Shaping a minibinder for a Mycena rosella BTB domain-containing protein

How does a small helical protein cover a greasy surface bordered by positive charges? It must shield nonpolar side chains from water while leaving polar groups with water or a partner. That is the problem posed by this site on a BTB domain-containing protein from Mycena rosella, here faced by a 67-residue minibinder. All structures and binding outcomes below are computed, not measured.

Target sequence: MTVTDPFVQGSPFDDISADVILRSSDGIDFRVYRVVLSLASPFFKQMFSLPQPVTEPEVPNITVTESALVLDRALRFWYPGAEPVAGETLDEFRDTLEAVILKYDMQFLIPNAKKHLRKHIDQDPLAVYAIACCHRWKDVALEAAKASLRLPLRHFESAVVRSWII

Starting binder sequence: SSRYKKLKKKAKQFKKLFGDDDDFDDDDESIDKLVNKIKKILRKNAEKLSIEEFIKYFKLYLFFLFL

A model of the two together, with the target as the first chain:
């Protein structure tokens, strides 16, 4: 049975059987399973191991710093039964990686994250290079760097200078 | 003019690492020519360098590219 409420995120985050709620910074509830989060994320595993007030009568509600848009993309990258986000840009994927890899410490995602990031190398090698450097993925950084060297210098003449290039 | 001093210093450092016979002239050359020389050296030596060394010098290349 699902919950139909404009303040509850859609499938698969609308399951009434879920045992925890993640509330986005813009007030959208994601109904999810504690065991799934704990297995995927040392961050959540540690969070759920903390003592909780026994007087709370209902499903625990945890406010996170991500907007619903960011949280939805981050969960859909890996959460069981979730459908992939259509048309995700590289900038949006950068936010996804920051959440799932850096904040939530989901190390098991790294091989798939690299695979998806590599798909962007030919279209935007310097952005991929910067993202890979941010995550210390030297293999992807090297691949992206080499790809950028195959482009003519004029390719970069109209490029906006990006402050994240190190 | 401090821009030119930075360019000369970094090009000299780069040239020293690879022992290139092609001189970097002390004359003012266009930034584009310098960037192309550095690009060529990086492509030639990509397999000889460790990943760490390659990325170190690639960052230098980016500095000149967006200068």
């Amino acid at each position: 049975m699902t919950v139909t409420d404009p303040f509850v995120q859609g499938s698969p985050f609308d399951d009434i059987s879920a045992d925890v709620i993640l509330r986005s910074s813009d007030g959208i509830d994601f109904r999810v399973y504690r065991v799934v989060l704990s297995l995927a994320s040392p961050f959540f595993k540690q969070m759920f191991s903390l003592p909780q007030p026994v007087t709370e009568p209902e499903v625990p509600n945890i406010t996170v710093t991500e907007s619903a848009l960011v949280l939805d993309r981050a969960l859909r990258f890996w959460y069981p039964g979730a459908e992939p986000v259509a048309g995700e840009t590289l900038d949006e994927f950068r936010d996804t990686l920051e959440a799932v890899i850096l904040k939530y410490d989901m190390q098991f995602l790294i091989p798939n994250a690299k695979k998806h990031l590599r798909k962007h190398i030919d279209q935007d090698p310097l952005a991929v290079y910067a993202i890979a450097c941010c995550h210390r993925w030297k293999d992807v950084a090297l691949e992206a760097a080499k790809a950028s060297l195959r482009l003519p210098l004029r390719h970069f003449e109209s490029a906006v200078v990006r402050s994240w290039i190190i | 003019s401090s821009r030119y001093k930075k360019l000369k210093k970094k090009a000299k450092q780069f040239k020293k690492l690879f022992g290139d016979d092609d001189d970097f002239d002390d004359d003012d050359e266009s930034i584009d020519k310098l960037v192309n020389k550095i690009k060529k050296i990086l492509r030639k030596n990509a397999e000889k360098l460790s990943i760490e060394e390659f990325i170190k010098y690639f960052k230098l290349y980016l500095f000149f590219l967006f200068l």

Edits are always to the binder, and every residue numbered above 100 belongs to the target. At the start, binder helix 2 lies against target Leu149 and the loop bearing Leu153, while helix 3 reaches from Lys138 across to Phe156 and Ile165. Each trial is compared with the running best, and its edits are kept only if the design improves.

Problem: Does Arg43Leu + Phe54Tyr + Lys59Phe favour or disfavour binding?

Solution: It strongly disfavours predicted binding. Beforehand, binder Arg43 in helix 2 rests on target Leu149, while in helix 3 Phe54 covers Leu142, Lys146 and Leu149, and Lys59 grazes Tyr129. The variant cannot be placed reliably, so its contacts are unknown and no single edit can be blamed.

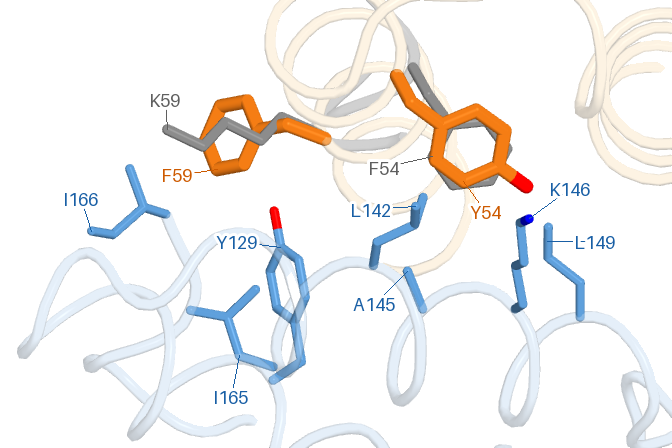
Phe54Tyr and Lys59Phe are laid onto the earlier pose near target Tyr129, Leu142, Lys146 and Leu149, with old side chains gray, new ones orange and target residues blue. The close-ups each come from a single predicted structure, whose polar contacts are dashed; the text follows the consensus of the predictions, so the two can differ.

Problem: Could you say whether Arg43Trp + Ala46Glu is a favourable change?

Solution: No, it is predicted to be unfavourable. In helix 2, Glu46 gains packing and a salt bridge with target Lys146, which alanine hardly reaches. Trp43, however, only brushes Leu149 and Arg150, whereas arginine lies against Leu149. The loss at 43 may outweigh the new charge pair.

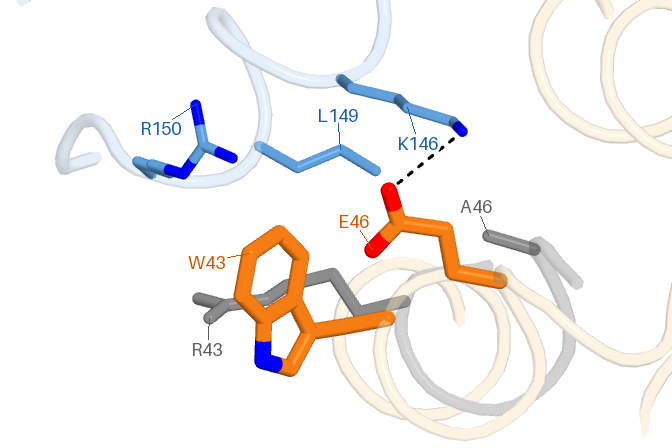
Arg43Trp and Ala46Glu are shown with target Lys146, Leu149 and Arg150.

Problem: If we swap in Asn36Leu + Phe58Leu, does the binder hold on any differently?

Solution: Yes, it is predicted to lose much of its hold. In the running best, binder Asn36 meets target Leu153, and Phe58, midway along helix 3, sits among Leu126, Tyr129, Ala145 and Leu149. Leucine may fill that space less well than a ring, but no dependable arrangement emerges to confirm this.

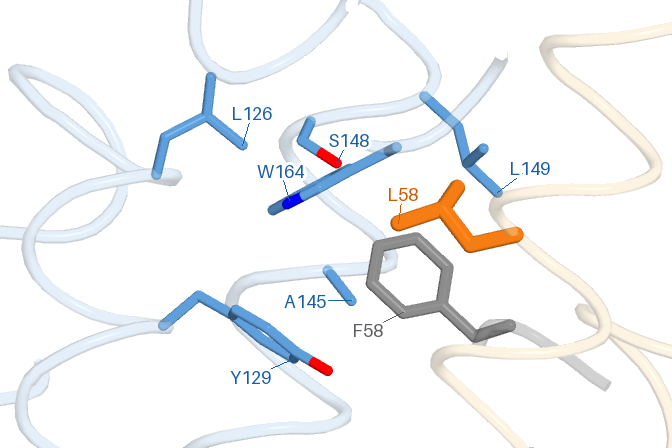
Phe58Leu is shown with target Leu126, Tyr129, Ala145 and Leu149.

Problem: If Lys39Glu + Leu42Tyr is made, does binding suffer?

Solution: Yes, predicted binding suffers badly. Both original helix 2 residues lean on target Leu149, and Lys39 also hydrogen-bonds to the backbone of Leu149 and Leu151. Glutamate cannot donate those bonds and tyrosine needs more room than leucine, though the variant's placement is too uncertain to show whether either matters.

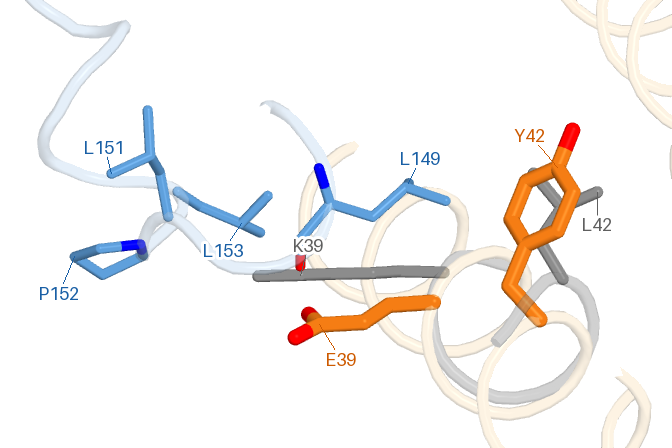
Lys39Glu and Leu42Tyr are laid onto the earlier pose beside target Leu149, Leu151 and Leu153.

Problem: How does predicted affinity change with Val35Leu + Glu52His + Phe54Tyr?

Solution: Predicted affinity falls. Binder Val35 originally touches target Leu153, Glu52 forms a salt bridge with Lys138, and Phe54 covers the patch around Leu142. Histidine, being mostly neutral, is probably a poorer partner for lysine, but the modelled complex is too doubtful to reveal new contacts.

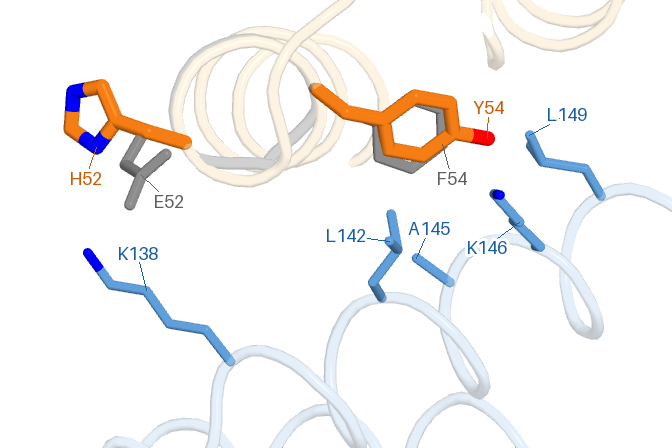
Phe54Tyr and Glu52His are shown with target Lys138, Leu142, Lys146 and Leu149.

Problem: Does Glu52Asp + Phe58Tyr give a better, worse or equivalent binder?

Solution: A better binder, by prediction, and both edits are carried forward. Asp52 keeps the salt bridge to target Lys138. Tyr58 retains the ring contacts with Tyr129, Ala145 and Leu149 and adds a hydrogen bond to Ser148. It gives up Leu126, and binder Leu62 leaves Leu126 and Ile165. Pairing a hydroxyl with a serine beside a nonpolar patch plausibly repays those losses, although Asp52 may contribute.

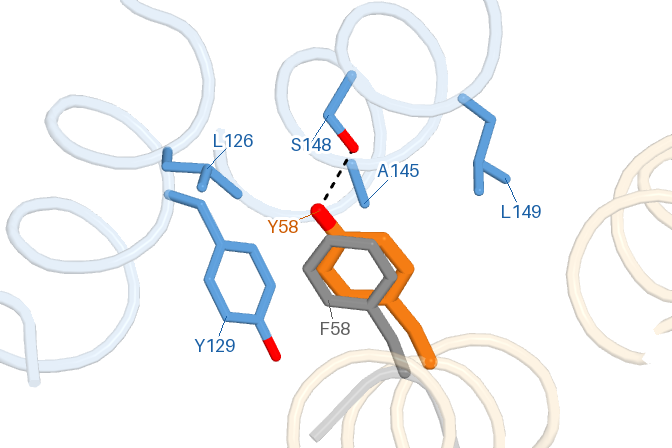
Phe58Tyr is shown with target Tyr129, Ala145, Ser148 and Leu149.

Problem: Is binding favoured or disfavoured by Val35Ile + Lys39Phe + Arg43Ile?

Solution: It is heavily disfavoured in the prediction. These helix 2 positions normally meet target Leu153 and Leu149, with Lys39 bonding to the Leu151 backbone. The variant finds no convincing position. Bulky or branched side chains may suit this edge less well than flexible ones with polar tips.

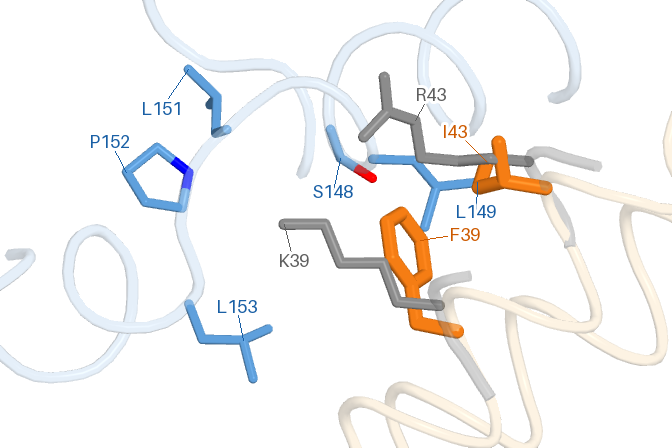
Lys39Phe and Arg43Ile are laid onto the earlier pose near target Leu149, Leu151 and Leu153.

Problem: Is Tyr58Phe + Tyr61Met a favourable change for binding?

Solution: No, it is computed to be very unfavourable. Helix 3 loses the hydroxyl that bonds to target Ser148, along with the Tyr61 ring that spans Leu149 and Leu153. Both losses could matter, but there is no trustworthy picture of where the replacements sit.

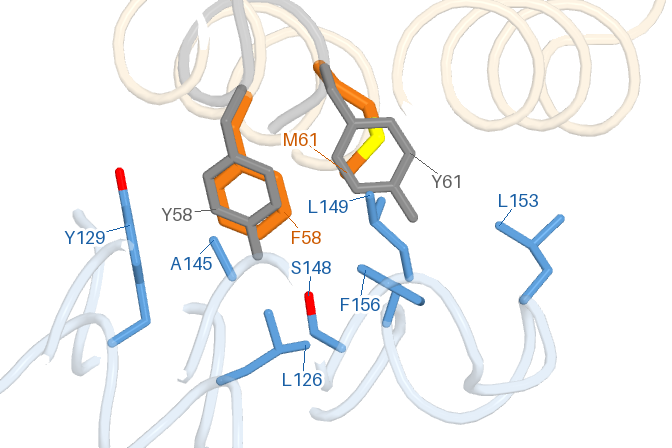
Tyr58Phe and Tyr61Met are shown with target Tyr129, Ser148, Leu149 and Leu153.

Problem: With Ile41Tyr + Ile55Leu swapped in, does the binder's hold change?

Solution: Yes, it is predicted to hold on better, and both edits join the running best. In helix 3, Leu55 keeps isoleucine's contact with target Lys138 and also reaches Ala141, suggesting that a branch farther from the backbone fits better. Position 41 in helix 2 makes no lasting target contact before or after, though an indirect effect remains possible.

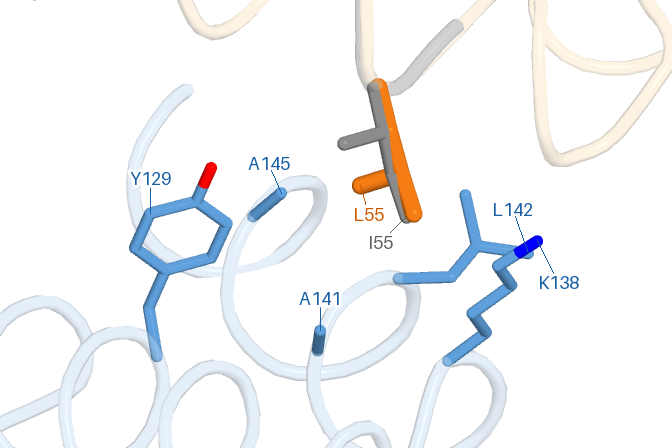
Ile55Leu is shown with target Lys138, Ala141 and Leu142.

Problem: Does binding suffer under Ile38Leu + Tyr61Leu?

Solution: Yes, it is expected to suffer. Binder Tyr61 covers target Leu149 and Leu153, whereas Leu61 merely skims Leu149. Binder Leu42 also loses Leu149 and Phe66 loses Leu126, although Leu62 gains Phe156. Position 38 in helix 2 has no regular target contact either way, so the missing ring is the likelier cause.

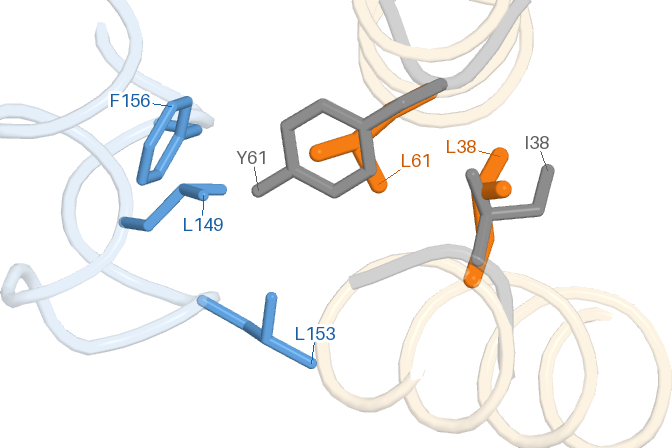
Tyr61Leu and Ile38Leu are shown with target Leu149, Leu153 and Phe156.

Problem: What happens to predicted affinity with Val35Ile + Lys39Gly + Phe66Ile?

Solution: Predicted affinity drops. Binder positions 35 and 39 let go of the target. At the end of helix 3, Ile66 keeps target Arg162 and Ile165 but misses Leu126 and Phe156, which phenylalanine reaches. Binder Leu42 and Tyr61 lose packing too. Gains elsewhere, including a salt bridge from Glu47 to target Lys146, apparently fail to compensate.

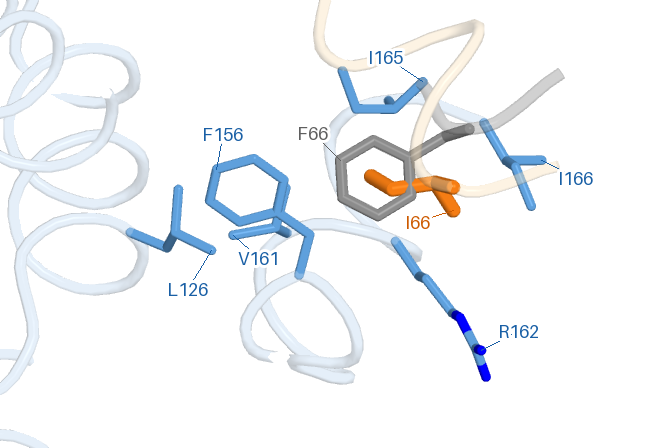
Phe66Ile is shown with target Leu126, Phe156, Arg162 and Ile165.

Problem: How does Val35Phe + Leu55Ile rate: better, worse or equivalent?

Solution: A far worse binder is predicted. Phe35 still touches target Leu153, but binder Tyr61 no longer does, perhaps because the new ring crowds it. Ile55 trades leucine's packing on Lys138 and Ala141 for glancing contacts. A salt bridge from binder Glu47 to Lys146 again appears without rescuing the design.

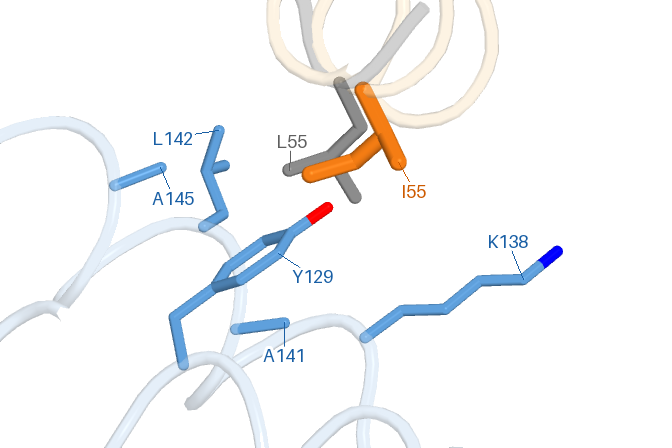
Leu55Ile is shown with target Tyr129, Lys138, Ala141 and Leu142.

Problem: Does Tyr58Phe + Leu62Ala work for or against binding?

Solution: It works against predicted binding. Phe58 regains target Leu126 but cannot bond to Ser148, and Ala62, a turn farther along helix 3, touches Ile165 in place of Tyr129. Binder Ile51 loses Lys138, while Arg43 gains a bond to the Leu149 backbone. The result fits a useful role for the Tyr58 hydroxyl, though the smaller side chain at 62 may share the blame.

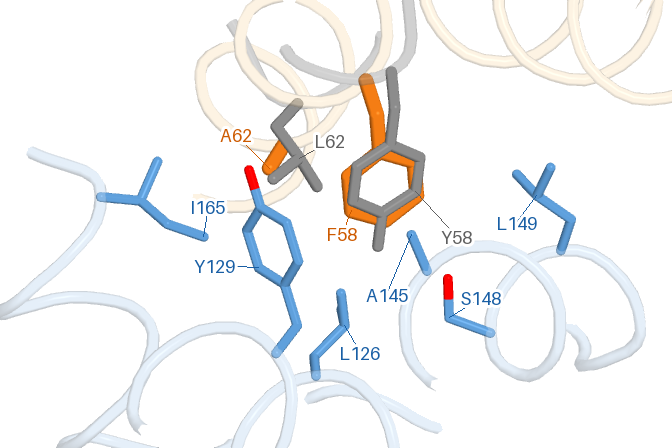
Tyr58Phe and Leu62Ala are shown with target Leu126, Tyr129, Ser148 and Ile165.

Problem: Would you call Lys16Glu + Lys39Ala a favourable change?

Solution: It is about neutral in the prediction, so the running best stands. Position 16 in helix 1 has no persistent target contact in either form. Ala39 loses lysine's bond to the target Leu151 backbone and scarcely reaches Leu149, but binder Arg43 picks up a bond to the Leu149 backbone. That may compensate, and Lys39 appears less necessary than its contacts suggest.

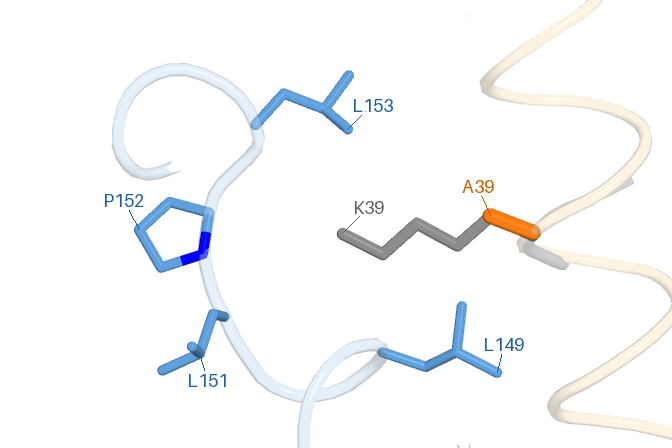
Lys39Ala is shown with target Leu149, Leu151 and Leu153.

Problem: If we swap in Lys39Asn + Phe54Ala + Leu65Gln, is the target held any differently?

Solution: Yes, the modelled hold is much weaker. Asn39 still packs and hydrogen-bonds at target Leu149, but Ala54 keeps only a faint touch on Leu142. Gln65 exchanges Phe156 for Leu153 and backbone bonds to Pro152 and Arg154. The binder shifts, its Asp28 and Asp32 pairing with Arg154 while Tyr58 leaves Tyr129 and Ser148. New polar contacts seem a poor substitute for the original seating of helix 3.

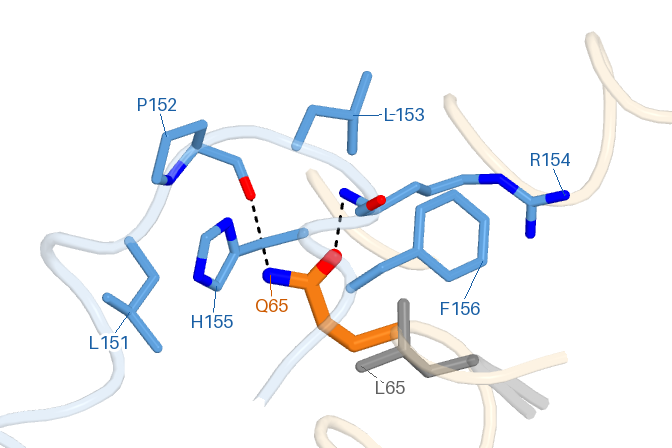
Leu65Gln is shown with target Pro152, Leu153, Arg154 and Phe156.

Problem: If Arg43Tyr + Phe54Gln is introduced, does binding suffer?

Solution: Yes, computed binding suffers severely. The edits replace Arg43, which rests on target Leu149, and the ring lying over Leu142, Lys146 and Leu149. Polar glutamine is probably a poor cover for those leucines and the lysine's hydrocarbon stem, but how this variant would dock is unresolved.

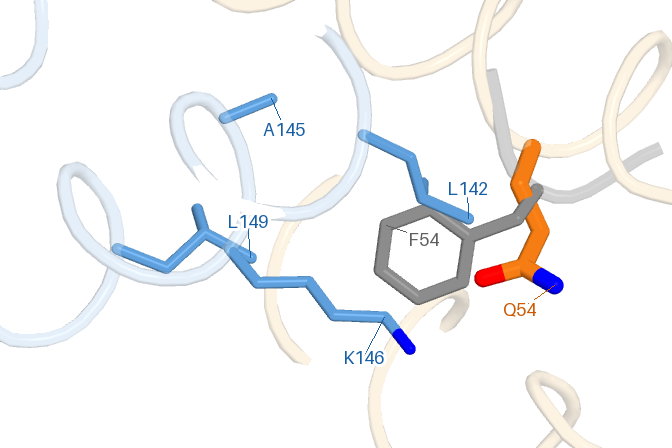
Phe54Gln is shown with target Leu142, Lys146 and Leu149.

Problem: What change in predicted affinity follows Ala46Lys + Tyr58Trp?

Solution: Predicted affinity falls steeply. Where Ala46 only grazes target Lys146, Lys46 brings a positive charge close to Arg150. Trp58 packs broadly, from Leu126 to Leu149, but touches Ser148 without hydrogen-bonding to it. Binder Leu55, Tyr61 and Phe66 lose Ala141, Leu149 and Leu126 respectively. Charge repulsion and an oversized ring are both plausible causes.

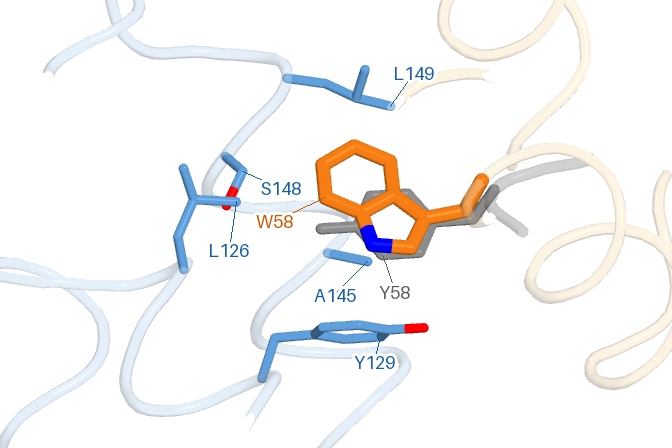
Tyr58Trp is shown with target Leu126, Tyr129, Ser148 and Leu149.

Problem: Is the Arg43Met + Tyr61Thr variant a better, worse or equivalent binder?

Solution: A much worse binder, as modelled. Met43 preserves arginine's packing on target Leu149, but short Thr61 loses both Leu149 and Leu153. As with Leu61, binder Phe66 leaves Leu126 while Leu62 gains Phe156. The recurring pattern points toward the ring at 61, though neither trial changes it alone.

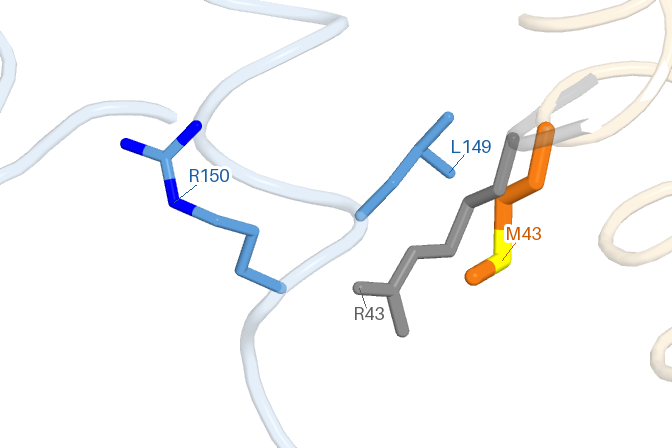
Arg43Met is shown with target Leu149 and Arg150.

Problem: Does Val35Ala + Lys59Glu + Leu65Val favour or disfavour binding?

Solution: It favours predicted binding, and the edits are kept. Ala35 still touches target Leu153, and Val65 adds Leu153 to the Phe156 contact that leucine makes. Binder Asp32 and Asn36 also settle onto Leu153, although Phe54 loses Leu149. Smaller side chains may let both helices approach this loop more closely. Glu59, like lysine, only brushes Tyr129, so contacts do not explain any part it plays.

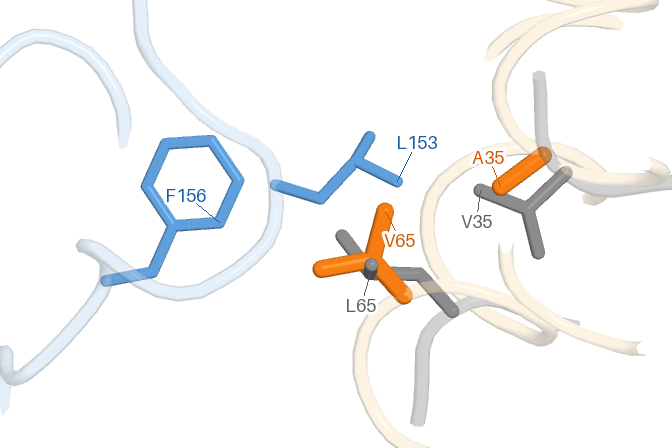
Leu65Val and Val35Ala are shown with target Leu153 and Phe156.

The overall best design carries Val35Ala + Ile41Tyr + Glu52Asp + Ile55Leu + Phe58Tyr + Lys59Glu + Leu65Val. It is predicted to bind far better than the start, and its interface is modelled with confidence.

Final binder sequence: SSRYKKLKKKAKQFKKLFGDDDDFDDDDESIDKLANKIKKYLRKNAEKLSIDEFLKYYELYLFFVFL

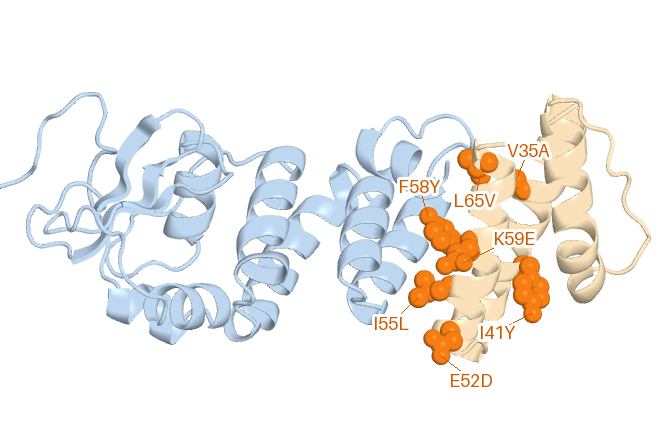
The whole final complex is shown with the target pale blue, the binder pale orange and side chains that differ from the start as orange spheres.

What, then, does this target want from a binder? The predictions favour a helix 3 lined with aromatic rings: Phe54 over target Leu142 and Lys146, Tyr61 across Leu149 and Leu153, and Phe66 among Leu126, Phe156, Val161 and Ile165. At the centre they favour Tyr58, whose ring meets Tyr129, Ala145 and Leu149 while its hydroxyl bonds to Ser148. Because every trial combines edits, these individual preferences are inferences.

Around the rings, the predictions favour aliphatic packing from binder Leu42, Ile51, Leu55 and Leu62, and small nonpolar side chains at 35 and 65 beside target Leu153. Acidic residues at 52 and 32 complement target Lys138 and Arg154. Arg43 is best retained against Leu149, while position 39 appears to accept alanine as well as lysine.

Designs fare worse in the predictions when they remove those rings, enlarge 58 to tryptophan, put tyrosine at 54, add bulk at 35 or place a positive charge near target Arg150. Extra salt bridges and hydrogen bonds at the rim are not predicted to make up for lost packing at the centre.